User: The target is a DUF2203 family protein from the Nitrospinae/Tectomicrobia group: MSKKYFTVEEANRLLPEIIPILRRLMRLHRSISTIAPREVKRLARSRAQNGGSAQGNRYLHDYRQFRSWLLRLQEMGVLLKDVEQGLIDFPHLREGREVYLCWQLGEKGITYWHEIHAGYAGRQPL

The starting binder is this nanobody, numbered sequentially along the chain: EVQLVESGGGVVQPGGSLRLSCVASRITSSTSPMAWYRQTPGNQRDWLATIQVYSPPLYADSVKGRFTVSRDNAKNTVYLQMNSLRPEDTALYYCRDQNHGYWGQGTLVTVSS

The predicted pose of the binder on its target:
Amino acid sequence: MSKKYFTVEEANRLLPEIIPILRRLMRLHRSISTIAPREVKRLARSRAQNGGSAQGNRYLHDYRQFRSWLLRLQEMGVLLKDVEQGLIDFPHLREGREVYLCWQLGEKGITYWHEIHAGYAGRQPL
Amino acid sequence: EVQLVESGGGVVQPGGSLRLSCVASRITSSTSPMAWYRQTPGNQRDWLATIQVYSPPLYADSVKGRFTVSRDNAKNTVYLQMNSLRPEDTALYYCRDQNHGYWGQGTLVTVSS
């Protein structure tokens, strides 16, 4: 289907639904990130040979949950930009061109935008 | 202190290749979109490419097909592979953390015979 663009009002209406999803993603990210990349390979080998470990099974479960919630967010048309800082963007049309509405967890509502390639650091007030 | 340090610049002949590196310290680059820019004297910095976190990379039309951005999270490093270099690619090349706004010092690329 065609790409969804949000008005400021539409994006604000989604925030109550997005916030719990984003908090789940942040929690799952922290759990997944406690395992170093070399240990991930080791845990995968252990699972193949020995039916897994409690740590390896938790990692895989949390990873699948993270993917599921990330997909849910993406299906809403929302772009996750920094899971650690709780940053998201919404595609938006400003004077006929695509920009991003920018929101960080803890902000009351959508009050910033930026050029697609400028990122959070280049955001400007609406 | 957060630092972004570019390296890999140098002198290369037209049609050649270079790989630039951007090493981050005191910040995890894997969770932030990281971008490459270039600048010639008297001009603004031009955006070239962004490696995103959960989405495919983005490229400016001027470098699409010739430049490739990638990352190595274990080394906290972002790369810019530049192929089929032209004299007009001569510039100072910068990396930038798009979430936090940090800039590197730049690395010079000269394409000349």

Reply: All the structures and binding effects that follow are predicted by computation, not measured.

User: For the first step, what does T31A+Y54R do to affinity?

Reply: It sharply reduces predicted affinity, and the variant has no reliable binding pose. In the starting design, T31 in CDR1 rests against target E84, and Y54 in CDR2 lies on the target's hydrophobic F66, L70 and L80. Alanine shortens the first side chain and arginine brings charge to an oily patch. Either could be responsible.

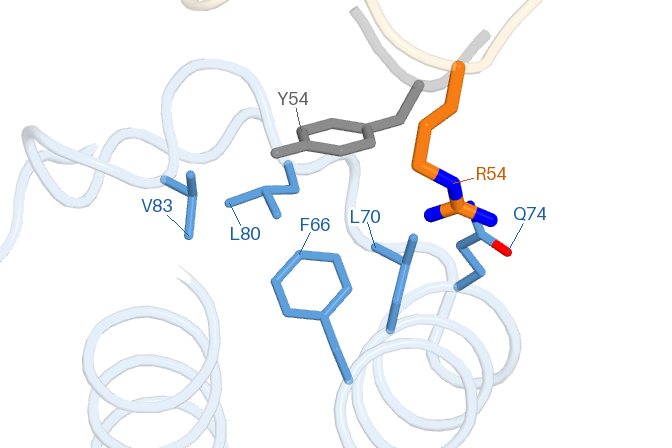
Y54R laid onto the earlier pose near target F66, L70 and L80, with the old side chain gray, the new one orange and target residues blue. The close-ups each come from a single predicted structure, whose polar contacts are dashed; the discussion ignores those that don't recur across predictions.

User: Is G101M worth synthesizing if my goal is tighter binding?

Reply: No, it is predicted to bind worse. G101 in CDR3 only grazes target A121, and with methionine the pose becomes uncertain. So faint a contact doesn't explain the loss, though the loop may benefit from glycine's flexibility.

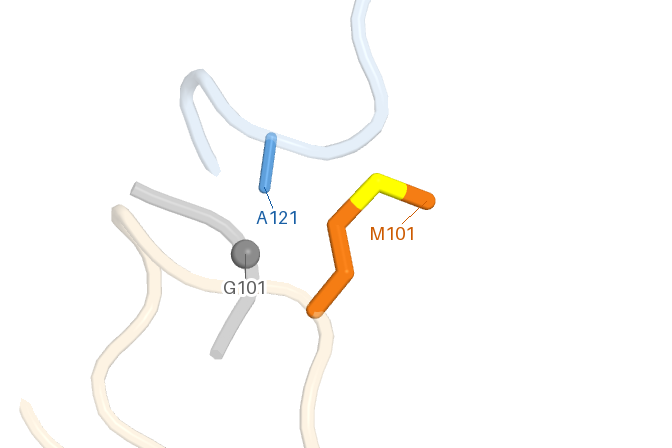
G101M beside target A121.

User: Does Q98L+G101D compromise binding relative to the running best?

Reply: No, it roughly matches it in the predictions. In CDR3, leucine gives up Q98's hydrogen bond to the target's H117 backbone but contacts A118, and the backbone pairing with target Y120 and A121 survives. D101 settles against A121, while binder N99 loses its bond to the target's K81 backbone. Gains and losses may cancel, and the starting design stays.

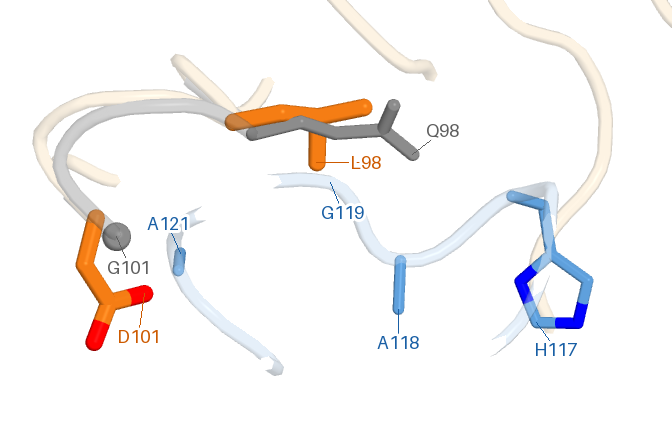
Q98L+G101D with target H117, A118, G119 and A121.

User: How does T31V+R96A+G101L affect affinity?

Reply: Predicted affinity falls steeply, with no dependable pose. T31 touches target E84, while the CDR3 residues R96 and G101 only skim the loop holding target A118 and A121. The step removes a hydroxyl, a charge and a flexible glycine together, so the cause can't be singled out.

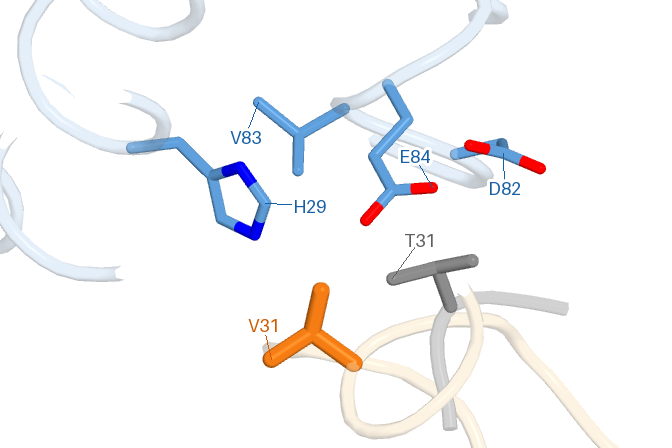
T31V near target H29, D82, V83 and E84.

User: Would T31V+Q98H+N99D be worth making?

Reply: No, it is expected to bind far worse, and its placement is unresolved. Besides altering T31 and Q98, it changes N99 in CDR3, which hydrogen-bonds to target D82 and the K81 backbone and touches L87. An aspartate there could repel D82, but the other replacements may also contribute.

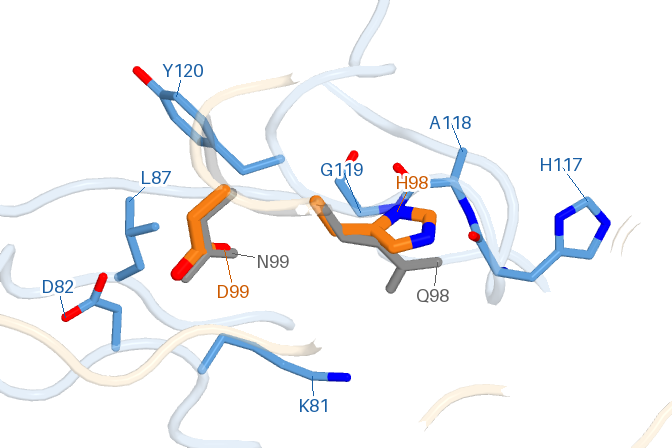
Q98H+N99D laid onto the earlier pose near target K81, D82, L87 and H117.

User: Does T28K+Q52S set binding back?

Reply: No, predicted binding is about level. In CDR1, K28 forms a salt bridge with target E84, where threonine had no lasting contact. In CDR2, the shorter serine loses Q52's hydrogen bond to target K81, and binder Y54 also reaches target V83. It looks like an even trade, and neither replacement is kept.

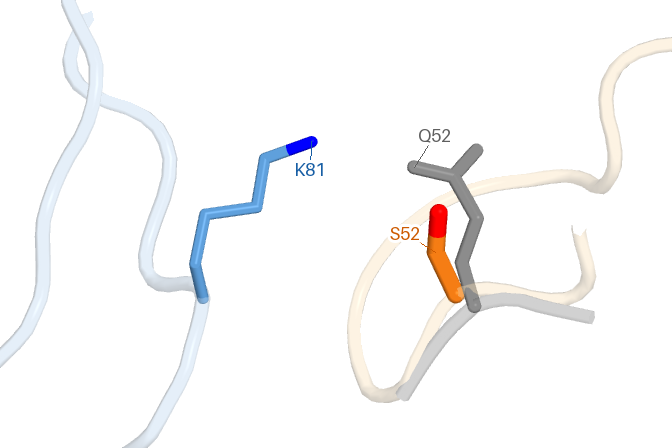
Q52S beside target K81.

User: What does Y54R do on its own?

Reply: It greatly reduces predicted affinity and leaves no trustworthy pose, so it could account for the first step's result without T31A. The likely reason is that target F66, L70 and L80 suit an aromatic ring, whereas arginine would have to shed water around its charge with little in return.

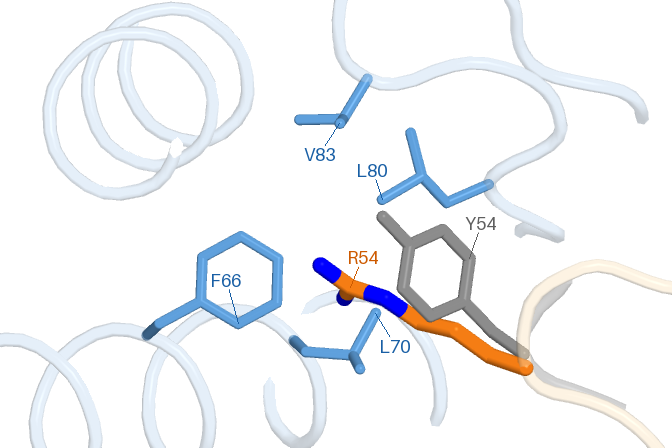
Y54R laid onto the earlier pose near target F66, L70, L80 and V83.

User: Is N99V worth synthesizing?

Reply: Yes, it is predicted to bind far better, and it becomes the running best. Valine gives up asparagine's hydrogen bonds to target K81 and D82 and instead nestles against D82 and L87, while binder S32 in CDR1 gains a hydrogen bond to D82. A compact nonpolar side chain probably suits L87 better, and the aspartate still has a polar partner.

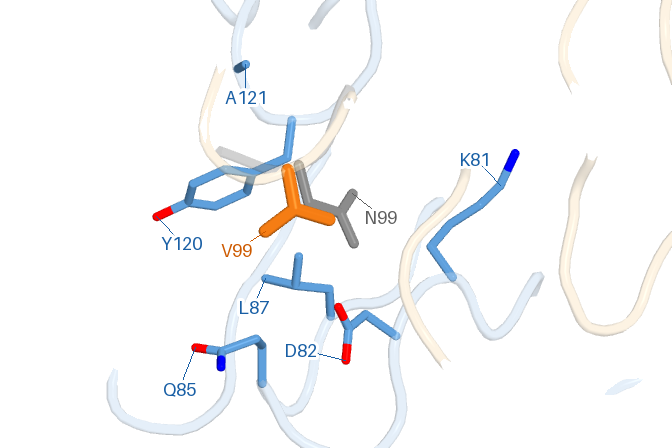
N99V with target K81, D82, Q85 and L87.

User: Does S32T+Y54F compromise the running best?

Reply: Yes, modelled binding is weaker. T32 loses serine's hydrogen bond and only brushes target D82. F54 keeps the hydrophobic contacts, adds target V83 and bonds through its backbone to target Q74. That leaves the lost D82 bond as a suspect, although the missing tyrosine hydroxyl can't be ruled out.

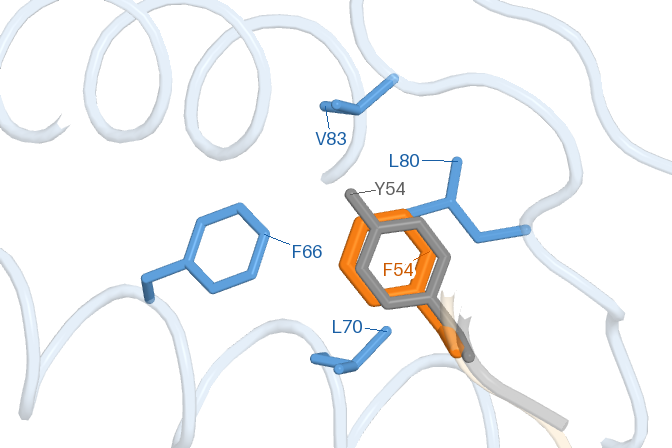
Y54F against target F66, L70, L80 and V83.

User: What happens to affinity with T31I+V53I?

Reply: It drops a long way in the predictions, and the pose is in doubt. In the running best, T31 hydrogen-bonds to target D82 and lies along D82, V83 and E84, while V53 in CDR2 just reaches target K81. Isoleucine can't make that bond and adds bulk at both sites; either change might unsettle the fit.

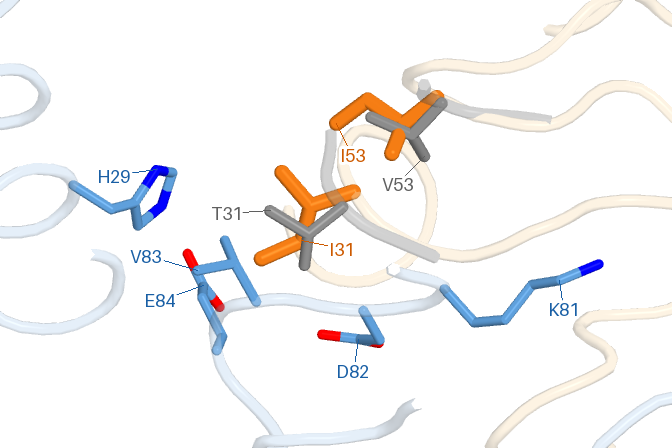
T31I+V53I laid onto the earlier pose near target K81, D82, V83 and E84.

User: Should I make L58Y for tighter binding?

Reply: Probably not; predicted binding looks unchanged. L58 in CDR2 hardly meets target I116, whereas tyrosine leans on it and hydrogen-bonds to its backbone. Binder framework residue Y37 also gains a bond to the target's H117 backbone. The contacts don't explain why this brings no benefit, and L58 stays.

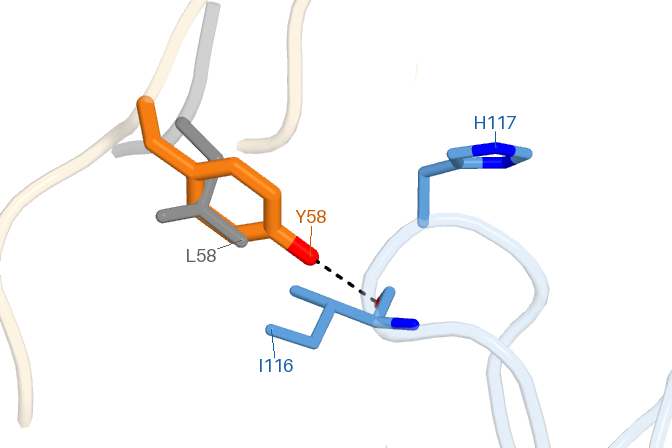
L58Y with target I116 and H117.

User: Does S29G+Q98H+G101L hurt binding?

Reply: Yes, badly, according to the predictions, which give no firm pose. Glycine removes the hydroxyl that binder S29 in CDR1 uses to bond with target E84. Histidine may disturb Q98's hold on the target's H117 to A121 loop, and leucine adds bulk nearby. Their separate effects are unknown.

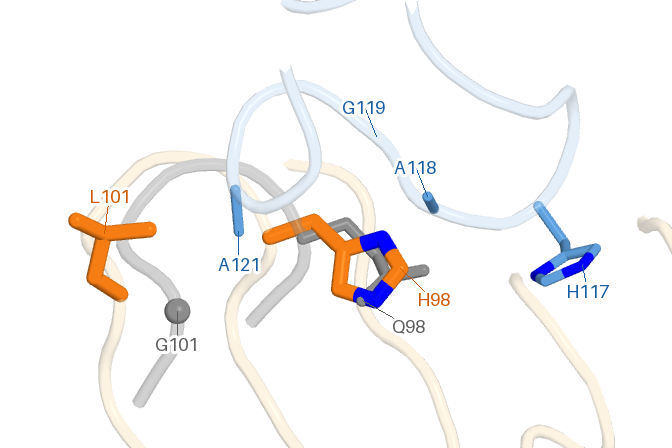
Q98H+G101L near target H117, A118, G119 and A121.

User: What does T31Y+L58G+V99A do to affinity?

Reply: It lowers predicted affinity severely, with no convincing pose. A large ring replaces T31 beside target D82, V83 and E84, glycine removes L58's faint contact with target I116, and alanine trims V99 where it meets target D82 and L87. Crowding and lost packing are both plausible.

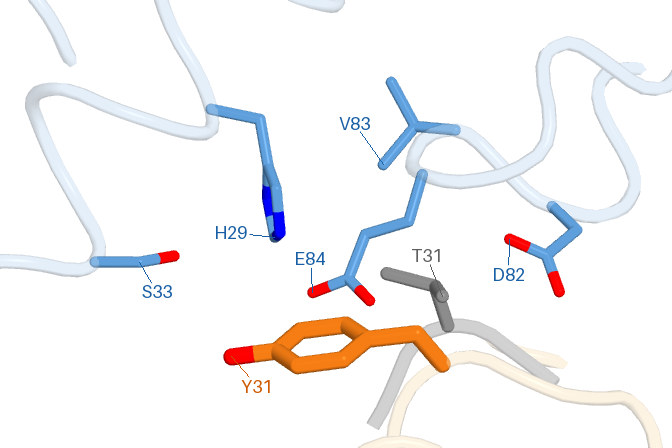
T31Y laid onto the earlier pose near target H29, D82, V83 and E84.

User: Is T31R+S55Q worth synthesizing?

Reply: Yes, likely worth it: predicted binding improves, and both replacements join the running best. S55 in CDR2 had no stable contact, but the longer glutamine lies along target L79 and K81 and hydrogen-bonds to K81 and the L80 backbone. R31 loses threonine's bond to target D82 and only grazes H29, K81, D82 and E84. The contacts point to Q55, though neither replacement is tested alone here.

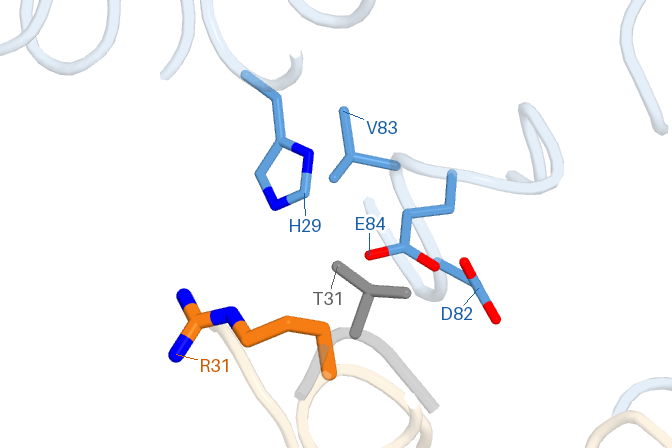
T31R near target H29, D82, V83 and E84.

User: Does G101S compromise binding?

Reply: Yes, it is computed to bind worse. Serine skims target A121 just as glycine does, but the hydrogen bond to the target's A118 backbone passes from binder R96 to Q98. That suggests a small, unfavorable shift in CDR3, so glycine stays.

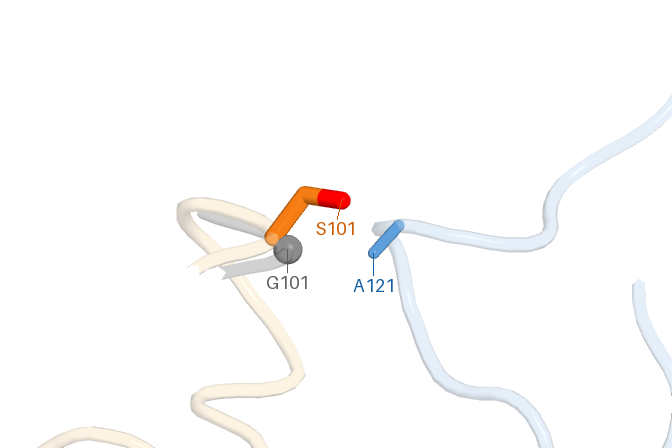
G101S beside target A121.

User: How does S32A+V53Y+L58Q change affinity?

Reply: It raises predicted affinity, and all three are carried forward. Their own contacts don't explain it: A32 loses the hydrogen bond to target D82, Y53 has no steady partner, and Q58 only brushes target Y100 and I116. Elsewhere, binder S29 bonds to target E84 and R31 settles against target H29 and V83, while Y54 leaves target L70. CDR1 may be seated better, and the bond from position 32 appears dispensable in this setting.

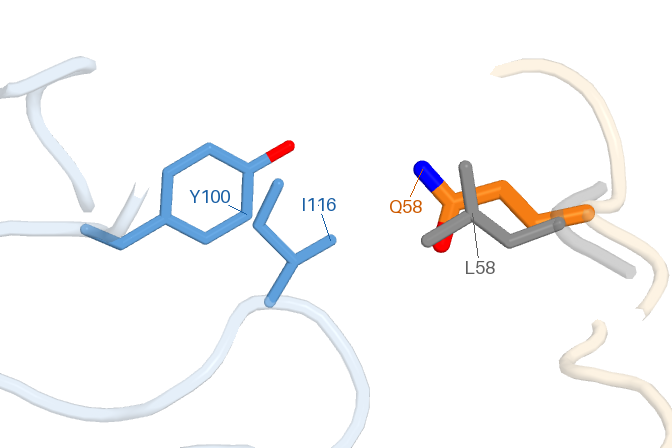
L58Q near target Y100 and I116.

User: Is S30D+V99S+H100D worth making?

Reply: No, it is predicted to bind far worse, without a credible pose. Binder S30 in CDR1 sits at the fringe of target E84, so aspartate could be repelled. Serine replaces V99's nonpolar contact with target D82 and L87, and another negative charge replaces binder H100, which grazes target A121. Any of these could contribute.

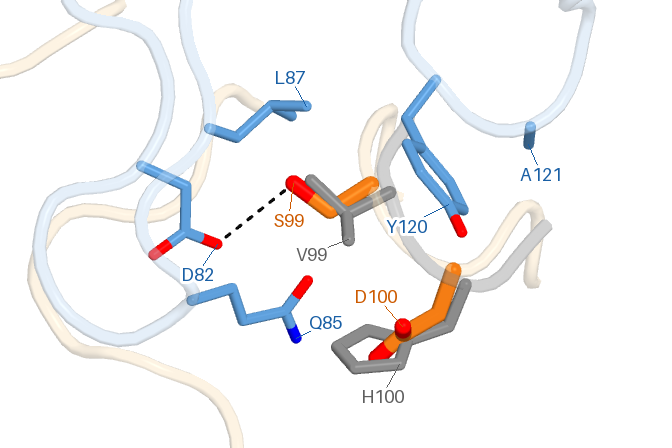
V99S+H100D near target D82, L87, Y120 and A121.

User: Does R31E compromise the running best?

Reply: Yes, predicted binding is much weaker. R31 lies against target H29, V83 and E84. Glutamate keeps the H29 contact and even hydrogen-bonds to it, but puts a negative charge close to E84, and binder Q55 loses its packing against target K81. Repulsion probably outweighs the new bond, so arginine stays.

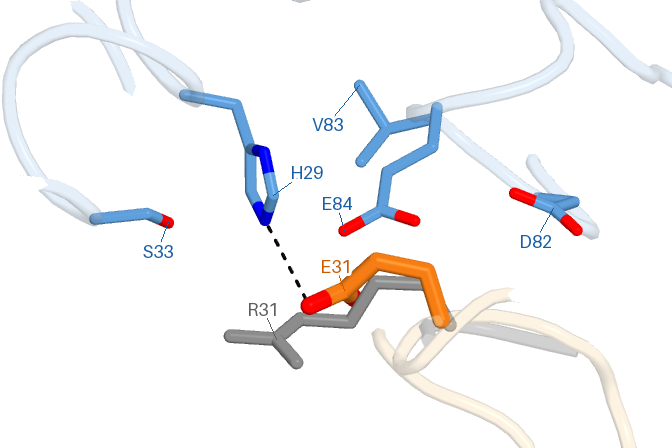
R31E with target H29, D82, V83 and E84.

User: Which design is best overall, and what does this target want?

Reply: The best carries T31R+S32A+V53Y+S55Q+L58Q+N99V and is predicted, with a confident interface, to bind far better than the start: EVQLVESGGGVVQPGGSLRLSCVASRITSSRAPMAWYRQTPGNQRDWLATIQYYQPPQYADSVKGRFTVSRDNAKNTVYLQMNSLRPEDTALYYCRDQVHGYWGQGTLVTVSS

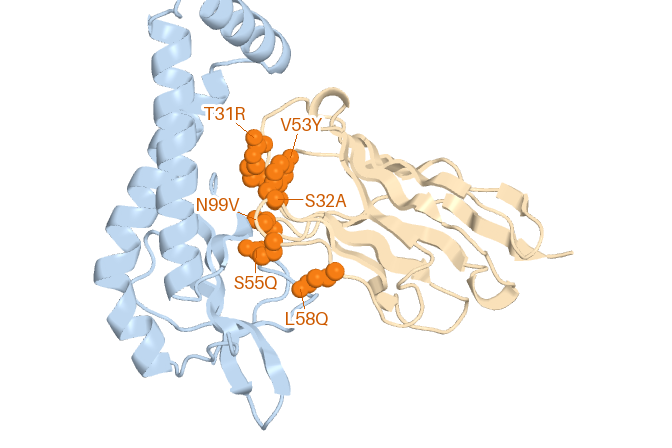
The final complex, with the target pale blue, the binder pale orange and side chains that differ from the start as orange spheres.

The predictions favor valine, compact and nonpolar, at binder position 99 against target D82 and L87, the clearest single gain. They favor an aromatic ring at 54 over target F66, L80 and V83, and glutamine at 55 along the target's L79 to K81 strand, with Q52 also bonding to K81. Beside the target's acidic D82 to E84 loop, they favor a hydrogen-bonding serine at 29 and arginine over glutamate at 31.

The target's H117 to A121 loop is held largely through its backbone, by binder Y37, R96 and Q98, with framework W47 against H117. Glycine is preferred at binder 101 over serine or methionine.

The predictions argue against arginine in the hydrophobic patch and negative charge near target E84. Shrinking V99 or putting histidine at 98 also looks risky, though both appear only in combinations. Extra hydrogen bonds alone do not assure better predicted binding, as L58Y and R31E show.